Client: The target is cytochrome C2 from Pseudomonadota: MQQEIKRYESNARMTRAVQFGDLVFIGGQTSDDEAADIRTQTAQVLSKVDKYLQMVGIDSTRILSAQVWLADIAADYDAMNEVWDEWVPEGHTPARATVQATLASPALRVEIAVVAAK

The starting nanobody is: EVQLVESGGGLVQPGGSLRLSCAASGFTFSELRVIGWVRRAPGKGEELVARIGLISGYTSYADSVKGRFTISADISKNTAYLQMNSLRVEDTAVYYCAKGIGFGIPTLSAVDYWGQGTLVTVSS

In silico complex, binder last:
């Protein structure tokens, strides 16, 4: 039997959260406040991740993997982690990678995508 | 031995105030990121009341207590506090100090440890 794919918040280009069986894919989230500093951008990105997890009925304890992209890893790694460390549930840290990449807009400092289990 | 010990509960009239304390032993608050308060009312489940980020100082509250309760921490004393003002009968509960409650958790499923609790009874 072919498992159903559920899509949450779709537009013509992409879907923000996709569920296939017990797997949930949340697309890369970026800050809506591109003028904000790295700590504020990270908090806003994580709040969006929380929103999409809640939309499928789970929370951050169910995240399996997280990909973090930073526009300037040398400048922003520690400040991003200060926000991350207070956000992530103790004992439920995901498999995380953090790398530098050019993001879609020059003012964006962080982007985060996650895969979670329902 | 790792312990969180709550104190300051008691019987109080509606409109009154209490200050709860949570002391750590066997570890220090410098090892934590977030600490908070959870309450369990008779016949109800657990409710996350308040959290504070020990690095950032950021605070978060349940809608039911906003404007009435204030969480704080003194890292040097390994103690967290909950100032409860304008108490109501529905605030009657056992109050627990908890760790493992990072801001990315809307529920209590990830609570690592909490203490024995302190009873708050609001009754006229």
């Amino acid at each position: 039997m072919q498992q159903e794919i559920k899509r949450y918040e779709s537009n013509a280009r992409m879907t923000r959260a996709v569920q296939f069986g017990d797997l949930v894919f949340i697309g890369g989230q970026t800050s809506d406040d591109e003028a904000a500093d790295i700590r504020t951008q990270t908090a806003q990105v994580l709040s969006k991740v929380d929103k999409y997890l809640q939309m499928v009925g789970i929370d951050s304890t169910r995240i399996l993997s997280a990909q973090v992209w930073l526009a300037d890893i040398a400048a922003d790694y520690d400040a991003m982690n200060e926000v991350w460390d207070e956000w992530v549930p103790e004992g439920h840290t995901p498999a995380r990678a953090t790398v530098q990449a050019t993001l879609a807009s020059p003012a964006l400092r962080v982007e985060i995508a996650v895969v979670a289990a329902k | 031995e790792v312990q969180l010990v709550e104190s300051g509960g008691g019987l109080v009239q509606p409109g009154g105030s209490l200050r709860l304390s949570c002391a750590a032993s066997g570890f220090t608050f410098s090892e934590l990121r977030v600490i908070g308060w959870v309450r369990r009312a008779p016949g109800k489940g657990e409710e996350l009341v308040a959290r504070i980020g020990l690095i950032s100082g950021y605070t978060s509250y349940a809608d039911s207590v906003k404007g009435r309760f204030t969480i704080s921490a003194d890292i040097s004393k390994n103690t967290a506090y909950l100032q409860m003002n304008s108490l109501r009968v529905e605030d009657t509960a056992v109050y627990y100090c908890a760790k493992g409650i990072g801001f990315g958790i809307p529920t209590l499923s990830a609570v690592d440890y909490w203490g024995q609790g302190t009873l708050v009874t609001v009754s006229s």

Where do they meet?

Consultant: Numbering each chain sequentially, the nanobody's three binding loops, CDR1 to CDR3, gather around an acidic stretch of the target, Asp85 to Glu90, where a helix runs into a loop. CDR3 also reaches target Asp59 and Ser60. All structures and binding changes here are a model's predictions, not measurements.

Client: For the first trial, how does Asp112Glu look for binding?

Consultant: Unremarkable: predicted binding is about the same, so the parent sequence, our best design so far, stays. This CDR3 aspartate lies near target Glu90, and glutamate keeps the same pairing of negative charges.

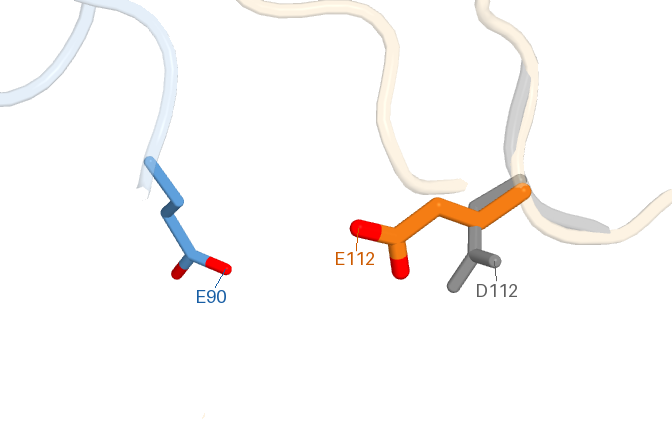
Asp112Glu near target Glu90, with the old side chain gray, the new one orange and target residues blue. Only one of the repeated predictions is pictured each time, with dashes for its possible hydrogen bonds; some don't hold up in repeat predictions, and the text doesn't count them.

Client: True or false: Gly53Ala would outperform the parent sequence.

Consultant: False, it is predicted to underperform. Gly53 in CDR2 only grazes target Glu86, and with alanine the binder cannot be placed reliably. The loop may need glycine's small size or backbone freedom.

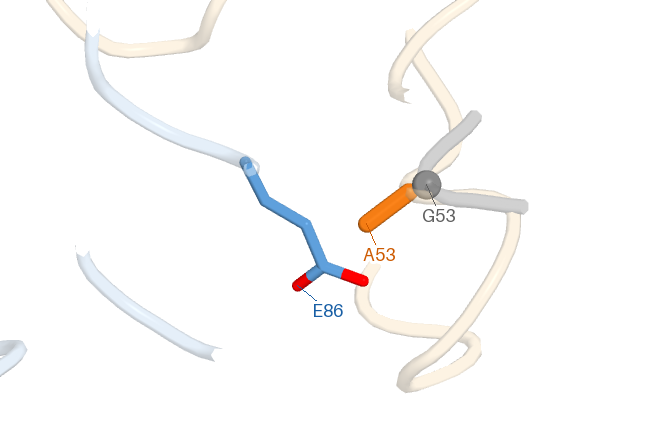
Gly53Ala with target Glu86.

Client: Suppose Val34Ile + Phe103Ser were introduced. What would happen to binding?

Consultant: It is predicted to weaken. Val34 in CDR1 rests against target Glu86, while Phe103 in CDR3 lies against target Glu86 and Trp87. The variant has no dependable modelled position. Serine may sacrifice packing, or isoleucine may crowd the site.

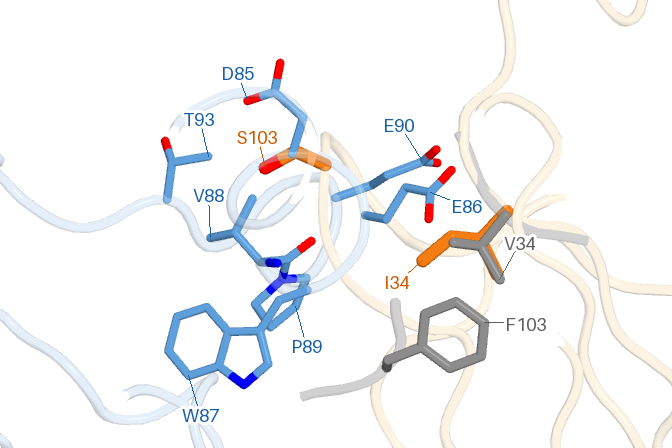
Val34Ile + Phe103Ser overlaid on the parent's pose, with target Asp85 through Glu90.

Client: Does Phe29Ser + Phe103Leu make the association less stable?

Consultant: No, the modelled association becomes more stable, and this is the new parent sequence. Position 29 in CDR1 has no lasting target contact either way. Binder Leu103 keeps the backbone hydrogen bond and packing with target Glu86, but no longer packs against Trp87. Binder Lys99 gains a salt bridge and Gly100 a backbone hydrogen bond, both with target Glu90, while some other contacts lapse. CDR3 may settle differently around leucine, though neither mutation can be credited alone.

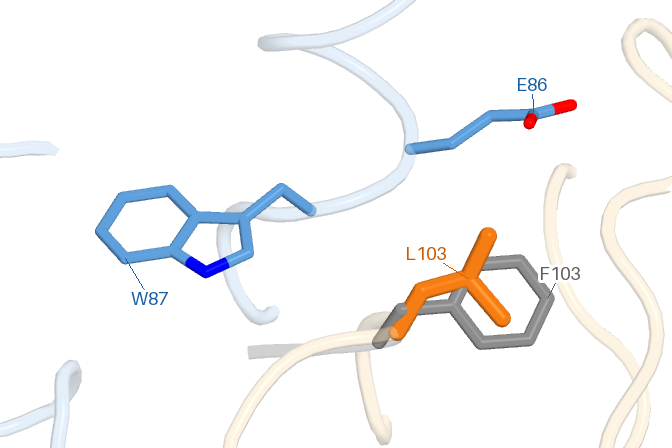
Phe103Leu with target Glu86 and Trp87.

Client: Is Tyr58Arg expected to bind less well than the parent sequence?

Consultant: Yes, far weaker binding is predicted. Tyr58 in CDR2 has no consistent target contact and the variant has no reliable placement, so contacts don't explain the loss. An acidic site apparently doesn't reward every added positive charge.

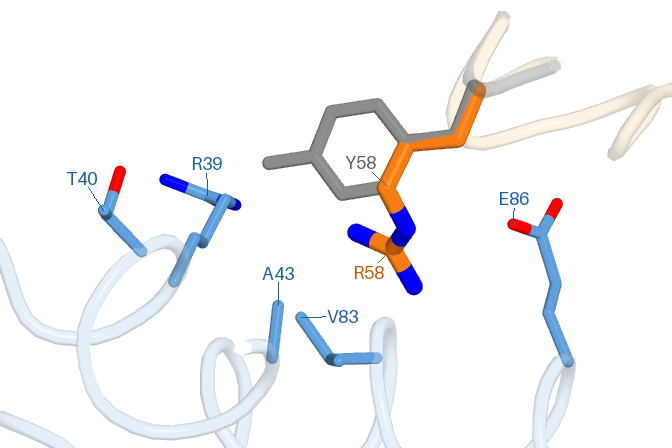
Tyr58Arg overlaid on the parent's pose, with target Arg39, Thr40, Ala43, Val83 and Glu86.

Client: How does Gly100Thr look for binding?

Consultant: Very promising: predicted binding improves greatly, and the mutation is carried forward. This CDR3 position loses its backbone hydrogen bond to target Glu90, and binder Ile105 and Thr107 shed some packing. However, binder Ser56, Tyr58 and Ile101 gain packing against target Val83, Ala43 and Pro89, respectively. Threonine hardly meets the target, so it may help by restricting a flexible loop.

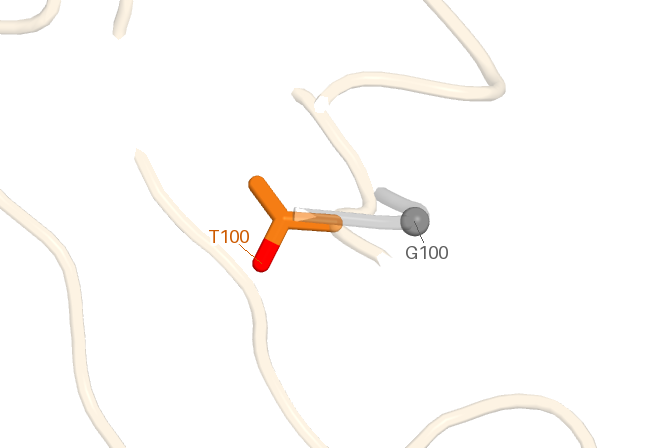
Gly100Thr, with no target residue close enough to draw.

Client: True or false: Ile101Tyr + Pro106Asn would outperform the parent sequence.

Consultant: False, it is predicted to fall far short. In CDR3, Tyr101 still lies against target Glu90 but loses isoleucine's backbone hydrogen bond to it and the packing with Pro89. Binder Asn106 only brushes target Gln54, where proline sat snugly. Binder Lys99 also loses its salt bridge, though Arg33 gains one with target Asp85. Either mutation could be distorting the loop.

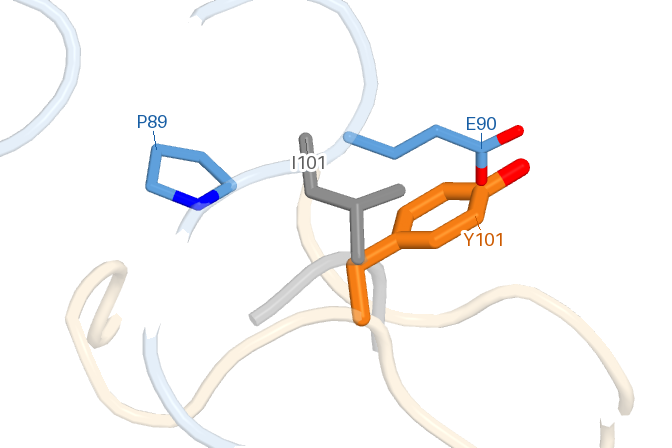
Ile101Tyr with target Pro89 and Glu90.

Client: Suppose Thr100Leu were introduced. What would happen?

Consultant: Binding is expected to improve, and leucine joins the parent sequence. Like threonine, it scarcely reaches target Glu90. Binder Ser56 loses its packing with target Val83, and binder Leu103 a backbone hydrogen bond with target Trp87, so the contacts don't account for the gain.

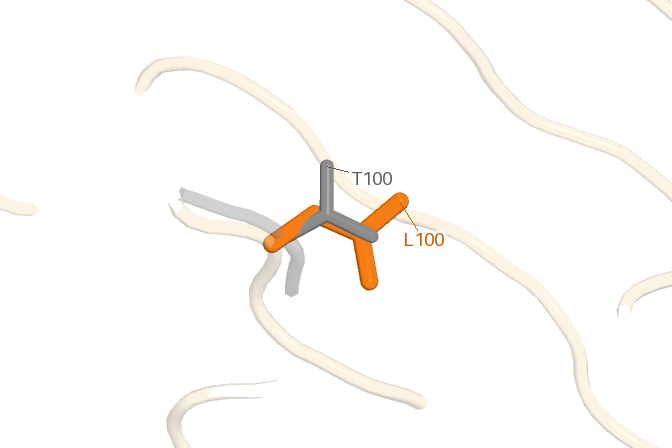
Thr100Leu, with no target residue near enough to show.

Client: Does Asp112Asn make the association less stable?

Consultant: No, computed stability is about the same, so the parent sequence stands. Asparagine removes the negative charge near target Glu90 and makes only glancing contact, suggesting that the repulsion costs little.

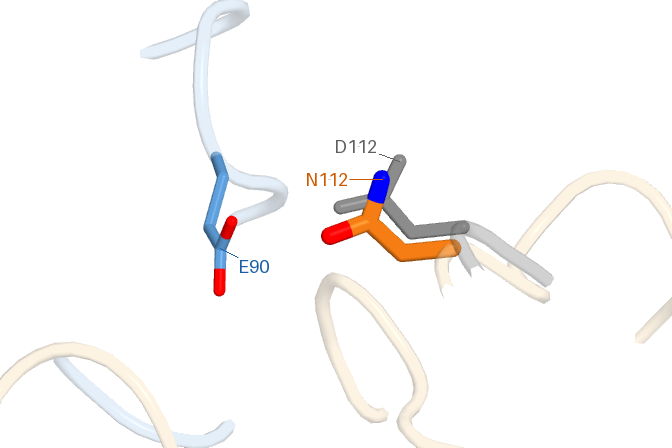
Asp112Asn with target Glu90.

Client: Is weaker binding expected from Asp112Ala?

Consultant: No, comparable binding is predicted, and aspartate stays. Alanine removes the like charge near target Glu90 and has no persistent contact. With glutamate and asparagine also making little difference, this side chain seems unimportant.

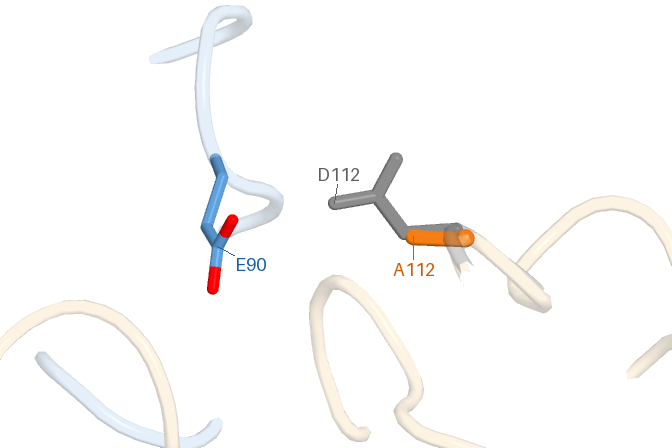
Asp112Ala with target Glu90.

Client: How does the trial of Ile55Leu + Lys99Leu look?

Consultant: Poor; predicted binding deteriorates. In CDR2, Leu55 keeps the backbone hydrogen bond to target Glu86 but loses the packing against Glu82. In CDR3, uncharged Leu99 cannot replace lysine's salt bridge to target Glu90. Either loss might outweigh the contacts gained at binder Leu103 and Pro106.

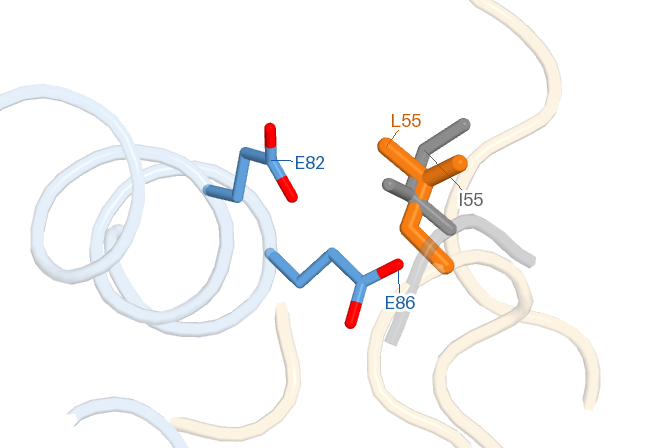
Ile55Leu with target Glu82 and Glu86.

Client: True or false: Ile105Tyr + Pro106Leu is predicted to bind better than the parent sequence.

Consultant: False, modelled binding is much worse. In CDR3, Tyr105 retains isoleucine's contacts with target Asp59, Thr61 and Pro89, and Leu106 adds packing against target Asp50 and Gln54. But binder Gly104 loses its hydrogen bond with the backbone of target Ser60. Extra bulk, or the loss of proline's rigidity, may displace the loop.

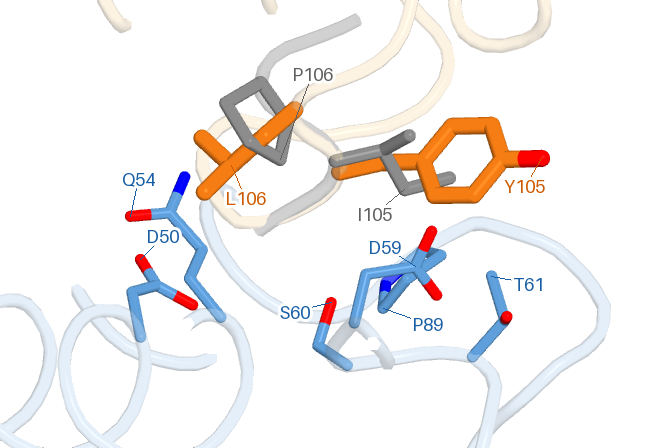
Ile105Tyr + Pro106Leu with target Asp50, Gln54, Asp59, Ser60, Thr61 and Pro89.

Client: Suppose Gly53Val were introduced. What would binding do?

Consultant: It is predicted to weaken sharply. Where glycine just skims target Glu86, valine leaves no trustworthy pose. As with alanine, the likely problem is a side chain where CDR2 cannot accommodate one.

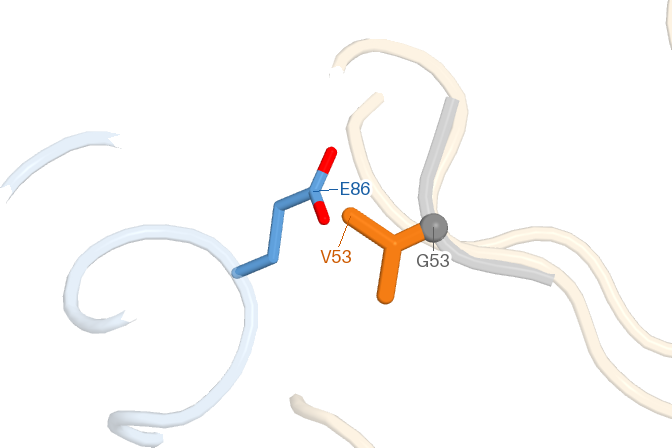
Gly53Val overlaid on the parent's pose, with target Glu86.

Client: Does Gly53Asn + Leu54Arg make the association less stable?

Consultant: Yes, far less stable in the prediction. Binder Leu54 normally hydrogen-bonds through its backbone to target Glu86, but this variant's placement is too uncertain to read contacts from. Losing the neighbouring glycine could suffice, so arginine's share is unknown.

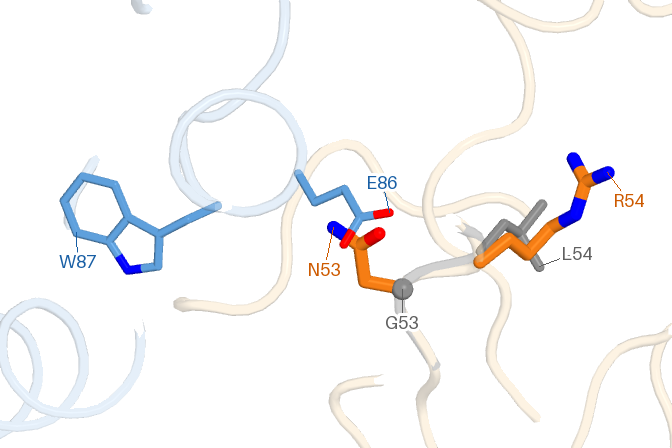
Gly53Asn + Leu54Arg overlaid on the parent's pose, with target Glu86 and Trp87.

Client: Would Gly102Ser + Ile105Gly be expected to bind less well?

Consultant: Yes, weaker binding is predicted. In CDR3, Ser102 turns glycine's faint contacts into a hydrogen bond to the backbone of target Trp87 and packing against Pro89. Binder Gly105 hydrogen-bonds to target Asp50 but gives up isoleucine's packing with target Asp59, Thr61 and Pro89. Binder Gly104 also loses its bonds to target Ser60. The new contacts apparently don't repay these losses.

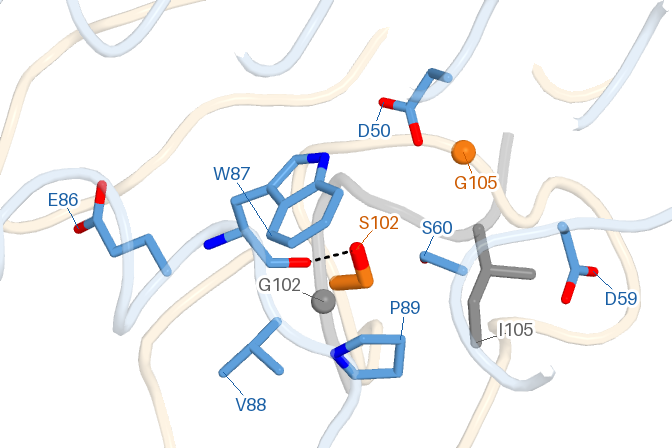
Gly102Ser + Ile105Gly with target Asp50, Asp59, Ser60 and Glu86 through Pro89.

Client: How does Ser56Ile + Ile101Thr look for binding?

Consultant: Very poor; predicted binding drops steeply. In CDR2, Ile56 keeps the backbone bond to target Glu86 and touches Val83, but lacks the hydroxyl for serine's additional bond to Glu86. In CDR3, Thr101 keeps its backbone bond to target Glu90 but loses the packing with Pro89 and Glu90. Both mutations plausibly contribute.

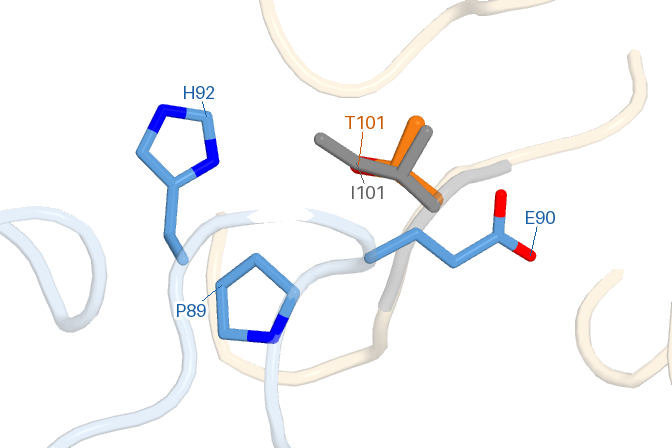
Ile101Thr with target Pro89, Glu90 and His92.

Client: True or false: Ile55Val would outperform the parent sequence.

Consultant: False, the two are predicted to roughly tie, so isoleucine stays. Valine preserves both the packing against target Glu82 and the backbone bond to Glu86, perhaps because it branches close to the backbone as isoleucine does.

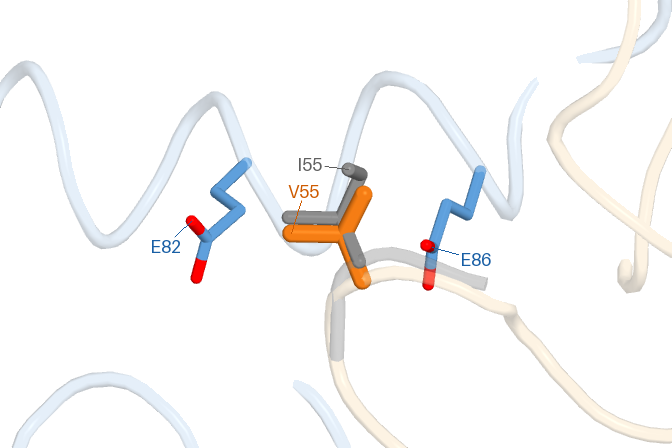
Ile55Val with target Glu82 and Glu86.

Client: Which design comes out best overall?

Consultant: The one carrying Phe29Ser + Gly100Leu + Phe103Leu, with a confidently modelled interface and far better predicted binding than the start: EVQLVESGGGLVQPGGSLRLSCAASGFTSSELRVIGWVRRAPGKGEELVARIGLISGYTSYADSVKGRFTISADISKNTAYLQMNSLRVEDTAVYYCAKLIGLGIPTLSAVDYWGQGTLVTVSS

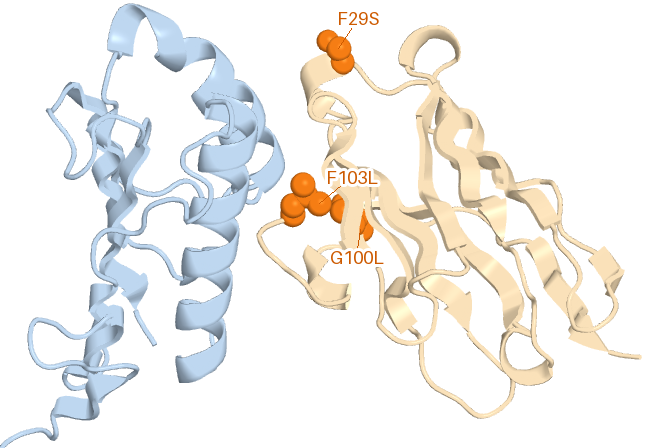
The final complex, with the target pale blue, the binder pale orange and side chains that differ from the start as orange spheres.

Client: What does this target want from a binder?

Consultant: The predictions favor surrounding target Glu86 with hydrogen bonds, from the binder's backbone at 54 to 56 and 103 and from the hydroxyl of Ser56. They favor positive partners for target Glu90, here binder Arg33 and Lys99. Medium-sized hydrophobic side chains supply the packing: isoleucine at binder 101 and 105 around target Pro89, leucine at 103 against target Glu86 and Trp87, and isoleucine or valine at 55 against target Glu82. At binder 100, leucine is preferred to threonine and threonine to glycine, probably through loop shape.

Within the binder, the predictions argue against replacing Gly53 or putting arginine at 58, and show no benefit from neutralizing Asp112. Less certainly, because those mutations come in pairs, they discourage removing the Ser56 hydroxyl or the Lys99 charge, resizing Ile101 or Ile105, putting serine at 103, or replacing Pro106.